Student: How does a small helical binder hold a surface where exposed hydrophobic side chains lie among charges of both signs? The target is the bacterial molybdopterin synthase sulfur carrier subunit.

Its sequence is: MQILYFAWVREQVGTAAEDLDLDPPGAATVGALIDLLRARSPRHAQALADRGRLRIAVNQDFATDETPVRPGDEIAIFPPVTGG

The starting 94-residue minibinder is: GLRRLVRELERLIRESKEPRYFHFVKLGRIAVHHAKKFLRGELSSKAAAAALKQILYFVEEEYKKNPTPTAREFVRIVRGMYEEILAVYLKELQ

A model of the two together, with the target as the first chain:
């Protein structure tokens, strides 16, 4: 599973992309995955703090918190778009 | 039209091999994906326009960081795709 970070999320995490080697049973959905990512380090927690306003794509398709995730998926994480 | 812009973006993605275009390429692929779903009737014009609008915003943010002629082409093509789909949506409201 590859995680891609965009815009200021990329800057706060400190990397443009990372690979997850594990397929833990607790990351079955986008929502669970975001919770797992937030727990990985203080930088992840800070970058992903506004989780309800993040925009997520799974394999190029914009997704919801309930969208399943599987090993080998590509997950794109975008910050909220301001002005709304 | 929209089909021509999709082919143009696919070509630009294939040609943009330098690491500084990594995020442009990934954003471009997301734009192509949603535009193709729209063209196949698998995504409404409203949903496709909303998706392309968000992608355009992030392509513009990447352009600010790396304002090259290639980056400008990514912006131009994605903007054009958004405008084509938005026009369809607005016409459907009449």
């Amino acid at each position: 599973m590859q995680i891609l970070y965009f815009a200021w999320v990329r800057e706060q995490v400190g990397t443009a992309a990372e690979d997850l080697d594990l397929d833990p049973p607790g990351a079955a959905t986008v929502g669970a995955l975001i919770d797992l990512l937030r727990a990985r380090s203080p930088r992840h927690a800070q970058a992903l703090a506004d989780r309800g306003r993040l925009r997520i794509a799974v394999n190029q398709d914009f997704a919801t918190d309930e969208t399943p995730v599987r090993p080998g998926d590509e997950i794109a994480i975008f910050p909220p778009v301001t002005g709304g | 039209g929209l089909r021509r812009l999709v082919r143009e973006l696919e070509r630009l993605i294939r040609e943009s091999k330098e690491p500084r275009y990594f995020h442009f390429v990934k954003l471009g692929r997301i734009a192509v994906h949603h535009a193709k779903k729209f063209l196949r009737g698998e995504l409404s014009s409203k949903a496709a326009a909303a998706a392309l609008k968000q992608i355009l915003y992030f392509v513009e943010e990447e352009y600010k960081k790396n304002p090259t002629p290639t980056a400008r082409e990514f912006v131009r093509i994605v903007r054009g795709m958004y405008e084509e789909i938005l026009a369809v949506y607005l016409k459907e409201l009449q």

Tutor: It has to cover the oily patch while accommodating the polar rim. The binder's second and third helices lie across the target's Phe6, Phe62 and Phe78, and reach its charged Arg10, Glu11, Asp61 and Glu74. Every structure and outcome here comes from computational prediction, with nothing measured. Residues belong to the binder unless I assign them to the target.

Student: What happens with L27H, F58H and K65E?

Tutor: This mutant is predicted to be very harmful, so the start remains the running best. Leu27 and Phe58 originally share the target's Phe78, while Lys65 pairs with its Glu11. The binder now sits differently, and none of the replacements keeps a stable contact. Polar histidines and a reversed charge could each contribute.

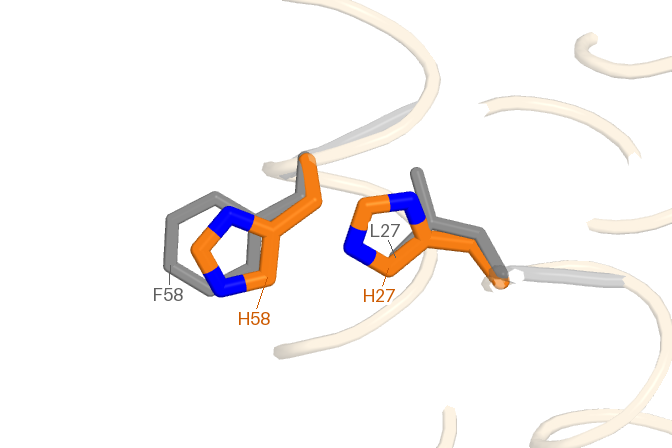
F58H and L27H, with the old binder laid onto the new pose, old side chains gray and new ones orange; target residues, blue in close-ups, are too distant to appear. Only one of the repeated predictions is pictured each time, with dashes for its possible hydrogen bonds; the text follows the consensus of the predictions, so the two can differ.

Student: And L27M, H33Q and E62L?

Tutor: They are expected to hurt badly. The edits replace Leu27 on the aromatic patch, His33 beside the target's Gln60 and Asp61, and the acid that pairs with its Arg10. The mutant cannot be placed reliably, so its contacts are unknown.

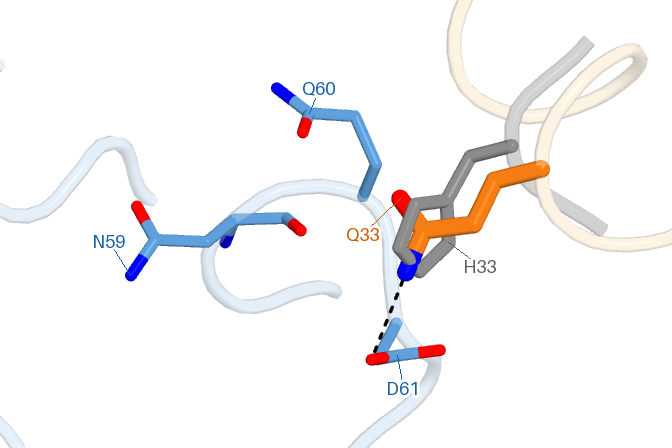
H33Q with target Asn59, Gln60 and Asp61.

Student: What about I30M with A47K?

Tutor: The pair is predicted to be harmless but brings no gain, and is not kept. Met30 touches the target's Gln60, Phe62 and Phe78, as isoleucine does, and position 47 has no lasting partner either way. Ala51 and Ile55 slip off the target's Phe62 without evident net cost.

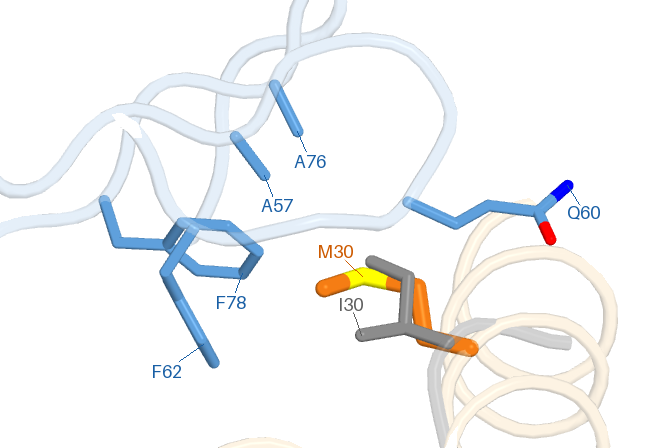
I30M among target Gln60, Phe62 and Phe78.

Student: How do L27M, A51K and Q54H fare?

Tutor: They are predicted to diminish binding sharply. In the running best, Leu27 and Ala51 rest against target aromatic rings, and Gln54 hydrogen-bonds to the target's Arg55. Lysine may fit poorly in alanine's place, but no trustworthy arrangement emerges to show it.

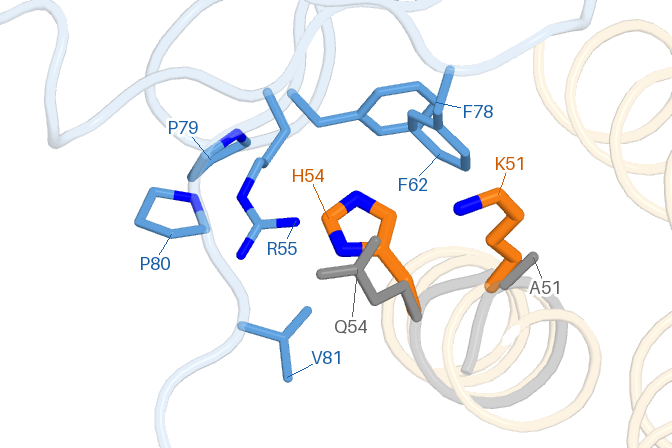
Q54H and A51K near target Arg55, Phe62, Phe78 and Val81.

Student: What comes of I30M, Q54I and F58S?

Tutor: This mutant is predicted to be helpful and becomes the running best. Ile54 gives up glutamine's hydrogen bond but lies against the target's Arg55, Phe62, Phe78 and Val81. Ser58 touches the target's Phe6 and Phe78, while Met30 keeps the old partners. A plausible reading is that Ile54 takes over hydrophobic coverage as position 58 shrinks, though no edit is isolated.

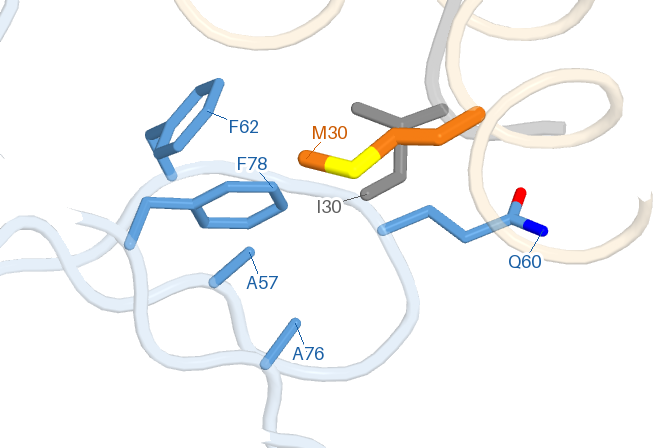
I30M with target Ala57, Gln60, Phe62, Ala76 and Phe78.

Student: From there, what do R29K, M30L and Y57V do?

Tutor: They are expected to hurt greatly. Leu30 lacks methionine's contact with the target's Phe62, and Val57 loses tyrosine's hold on its Ala7 and Pro79. Position 29 only grazes the target's Gln60 in either form. Shorter reach at 30 and 57 may leave the patch less covered.

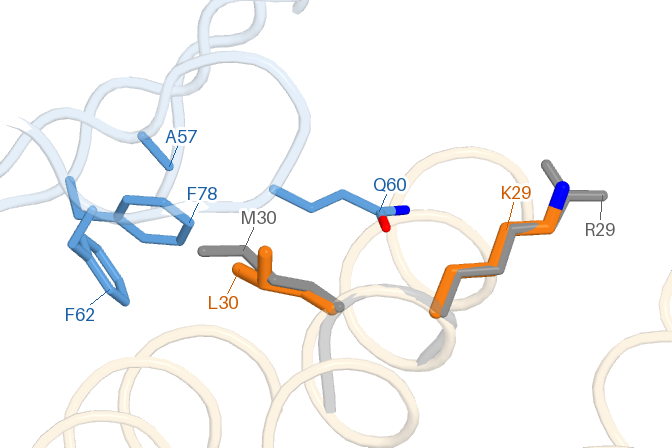
M30L and R29K beside target Gln60, Phe62 and Phe78.

Student: Suppose the edits are M30H, H33Q and E61M?

Tutor: That combination is predicted to be very harmful. Beforehand, Met30 covers aromatic rings, His33 hydrogen-bonds to the target's Gln60 and Asp61, and Glu61 touches its Ala7. Histidine may be too polar for position 30, but the mutant's placement is too uncertain to tell.

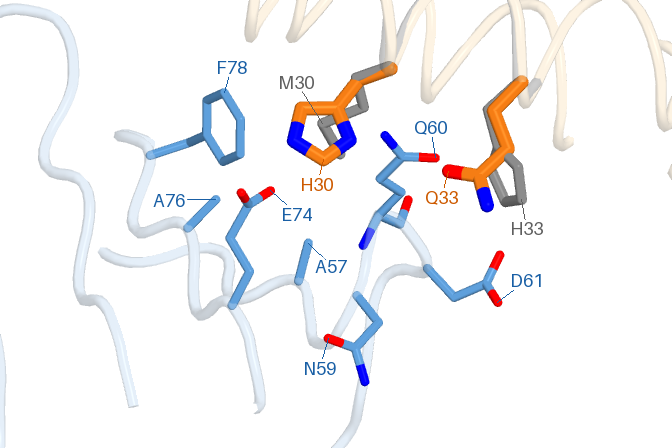
M30H and H33Q, laid onto the earlier design's pose, near target Gln60, Asp61 and Phe78.

Student: What about K26I, I54Y and Y57K?

Tutor: Binding is predicted to diminish steeply. Ile26 reaches the target's Phe6 but forfeits lysine's salt bridge to its Glu74. Tyr54 gains a hydrogen bond to the target's Pro79 backbone while leaving its Phe78, and Lys57 trades the target's Ala7 and Pro79 for Val81. The new contacts apparently cannot replace the old.

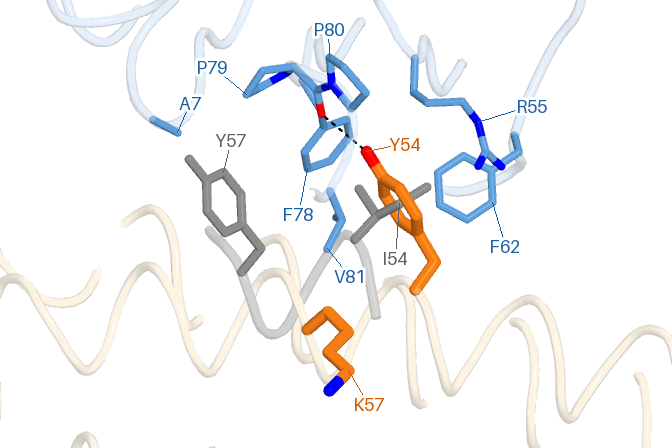
I54Y and Y57K with target Ala7, Phe78, Pro79 and Val81.

Student: And H23Q with K65R?

Tutor: These are predicted to boost binding, and both join the running best. Gln23 keeps histidine's neighbors, the target's Phe6 and Ala16, and exchanges a hydrogen bond to that alanine's backbone for bonds to the target's Tyr5 backbone and Arg10. Arg65 preserves the salt bridge to the target's Glu11 and lies against its Arg10 despite their like charges. A better polar fit may explain the gain, through either edit or both.

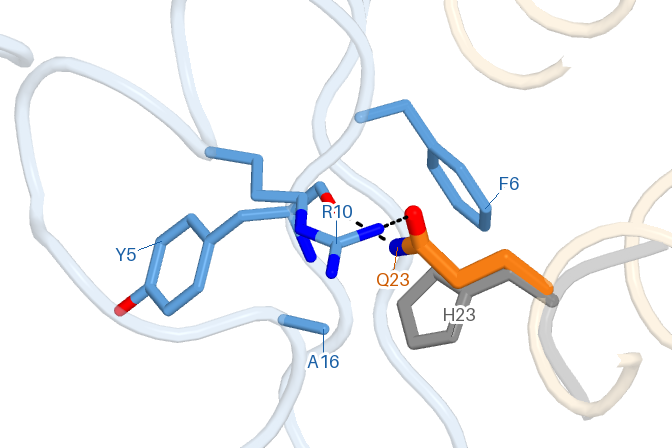
H23Q with target Tyr5, Phe6, Arg10 and Ala16.

Student: How do K26Y, H34L and E61K compare?

Tutor: They are predicted to be harmless overall, leaving the running best unchanged. Tyr26 loses the salt bridge but spreads over the target's Leu4, Phe6, Glu74 and Ala76. Leu34 drops a hydrogen bond to the target's Gln60 backbone, while Lys61 keeps the target's Ala7 and adds its Trp8. Extra surface contact may offset the polar losses.

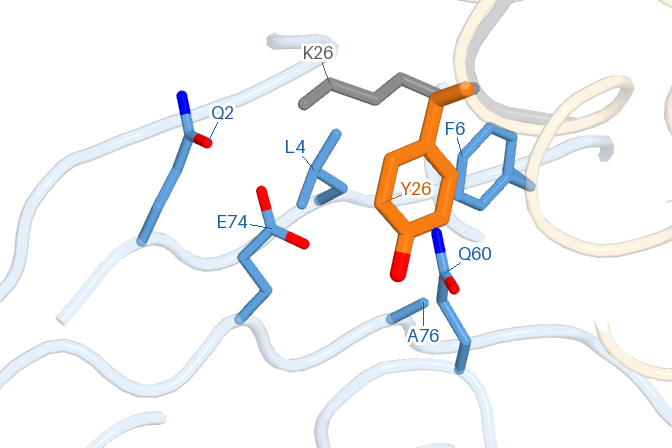
K26Y near target Leu4, Phe6, Glu74 and Ala76.

Student: What is the effect of R29V and K53R?

Tutor: The pair is expected to hurt. Val29 meets the target's Gln60 more fully than arginine does, and Arg53 touches its Val81 just as lysine does. Phe22 loses the target's Ala17, but these small shifts do not clearly explain the decline.

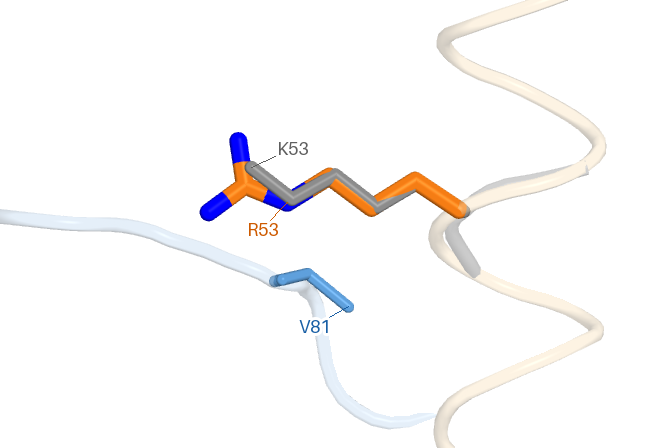
K53R beside target Val81.

Student: And K37L with A51V?

Tutor: This mutant is predicted to be severely harmful. Leucine cannot reproduce Lys37's salt bridge to the target's Asp61, and branched valine might crowd the target's Phe62 where Ala51 fits. Both ideas are tentative, since no dependable complex emerges.

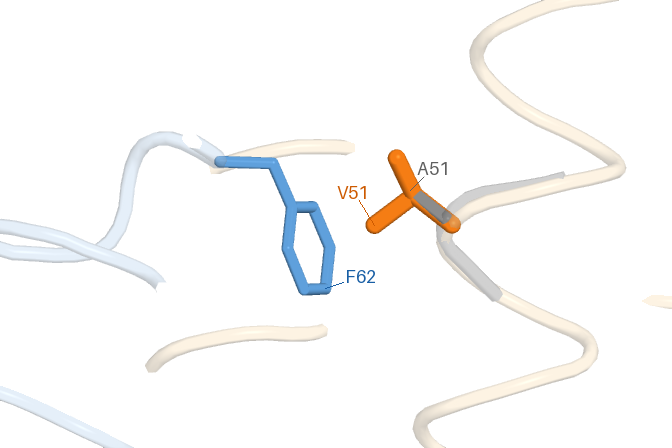
A51V, laid onto the earlier design's pose, beside target Phe62.

Student: What follows from K37Y, I54N and S58M?

Tutor: They are expected to hurt a great deal. Tyr37 merely brushes the target's Asp61, ending the salt bridge. Asn54 hydrogen-bonds to the target's backbone at Pro79 and Val81 but leaves its Arg55 and Phe62. Met58 adds contact with the target's Phe6, which seems insufficient to make up for the lost charge pairing and coverage.

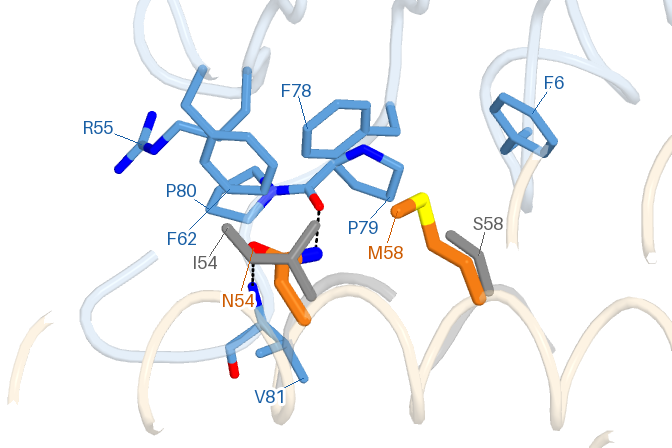
I54N and S58M among target Phe6, Phe62, Phe78, Pro79 and Val81.

Student: What about R29K, H34N and K53R?

Tutor: Together they are expected to help, and this mutant becomes the running best. Asn34 retains histidine's hydrogen bond to the target's Gln60 backbone but leaves its Phe62, which Ile55 now touches. Lys29 still skims the target's Gln60, and Arg53 still meets its Val81. The contacts offer no clear cause, and R29K and K53R each also occur in a losing mutant, so the credit stays with the combination.

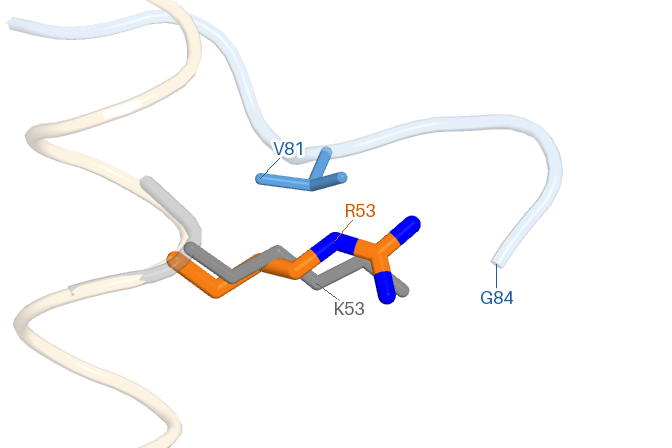
K53R with target Val81 and Gly84.

Student: How do A51M, I55F and S58F turn out?

Tutor: They are predicted to diminish binding greatly. Met51 and Phe55 stay on the target's Phe62, and Phe58 reaches its Ala7, Pro79 and Val81 as well as Phe78. However, Met30 loses the target's Phe62 and Ile54 its Phe78. The added bulk may displace neighbors that already fit.

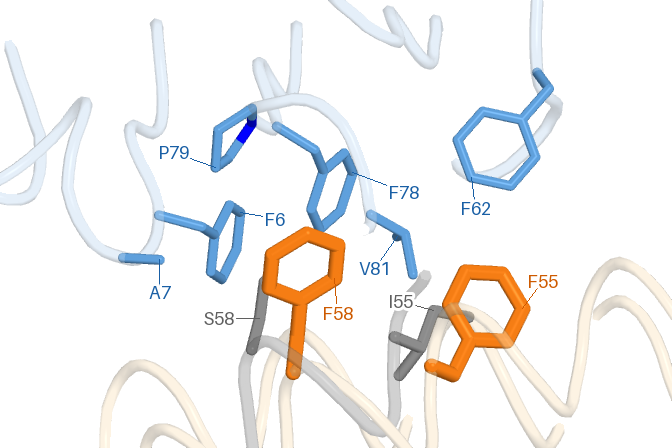
S58F and I55F near target Phe62, Phe78, Pro79 and Val81.

Student: And L27T with E62M?

Tutor: These are predicted to be highly harmful. Thr27 keeps the target's Phe6 but lacks leucine's reach to its Phe78. Met62 gives up the salt bridge to the target's Arg10 for a faint touch on its Phe6. Either loss could matter.

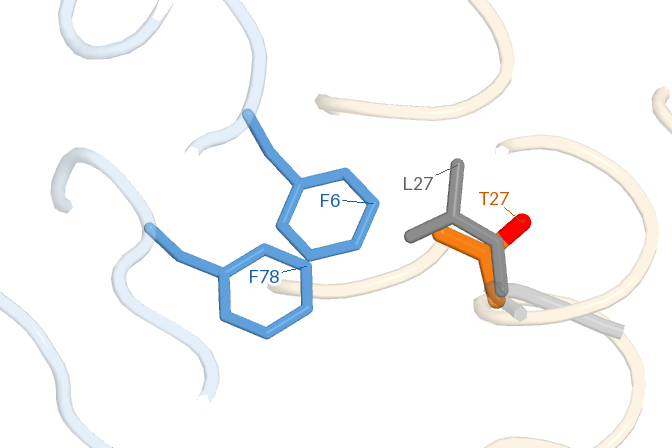
L27T with target Phe6 and Phe78.

Student: What do Q23V, H33T and S58I do?

Tutor: This mutant is expected to hurt substantially. Val23 loses glutamine's hydrogen bonds and retains only the target's Phe6. Thr33 bonds to the target's Gln60 in place of its Asp61. Ile58 adds the target's Phe6 and Pro79, yet Leu27, Ile54 and Tyr57 all lose contacts, again suggesting crowding.

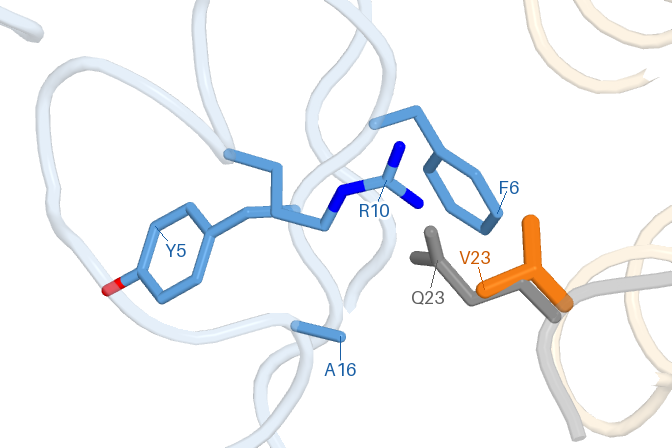
Q23V with target Tyr5, Phe6, Arg10 and Ala16.

Student: Which design is best overall?

Tutor: The one carrying H23Q, R29K, I30M, H34N, K53R, Q54I, F58S and K65R. Together these are predicted to boost binding greatly over the start, with a confidently modelled interface.

Its sequence is: GLRRLVRELERLIRESKEPRYFQFVKLGKMAVHNAKKFLRGELSSKAAAAALRIILYSVEEEYKRNPTPTAREFVRIVRGMYEEILAVYLKELQ

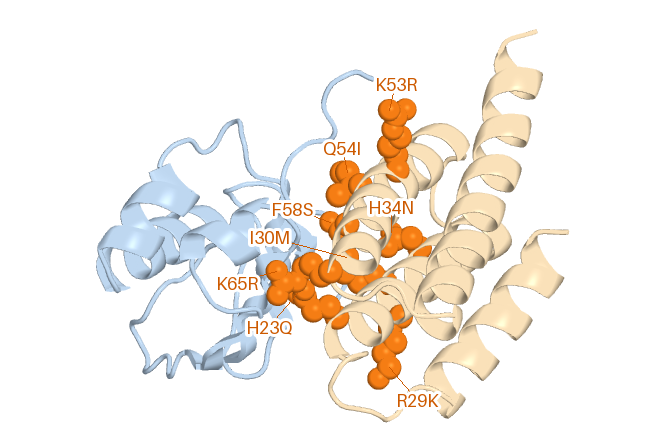
The whole final complex, with the target pale blue, the binder pale orange and side chains that differ from the start as orange spheres.

Student: So what does this target want from a binder?

Tutor: The predictions favor nonaromatic, hydrophobic side chains over its aromatic center: Leu27 against the target's Phe6 and Phe78, and Met30 and Ile54 against its Phe62 and Phe78. Beside them they favor small residues, Ala51 and Ser58, with Tyr57 extending to the target's Pro79.

At the rim they favor polar partners. Gln23 hydrogen-bonds to the target's Tyr5 backbone and Arg10, while His33 and Asn34 hold its loop at Gln60 and Asp61. Lys37, Glu62 and Arg65 pair with the target's Asp61, Arg10 and Glu11, respectively. Lys26's bridge to the target's Glu74 looks more negotiable.

The predictions disfavor mutants that put polar side chains at 27, 30 or 54, add bulk at 51 or 58, or remove the charge at 37 or 62. Because the edits come in groups, each of these preferences is an inference about how neighboring residues fit together.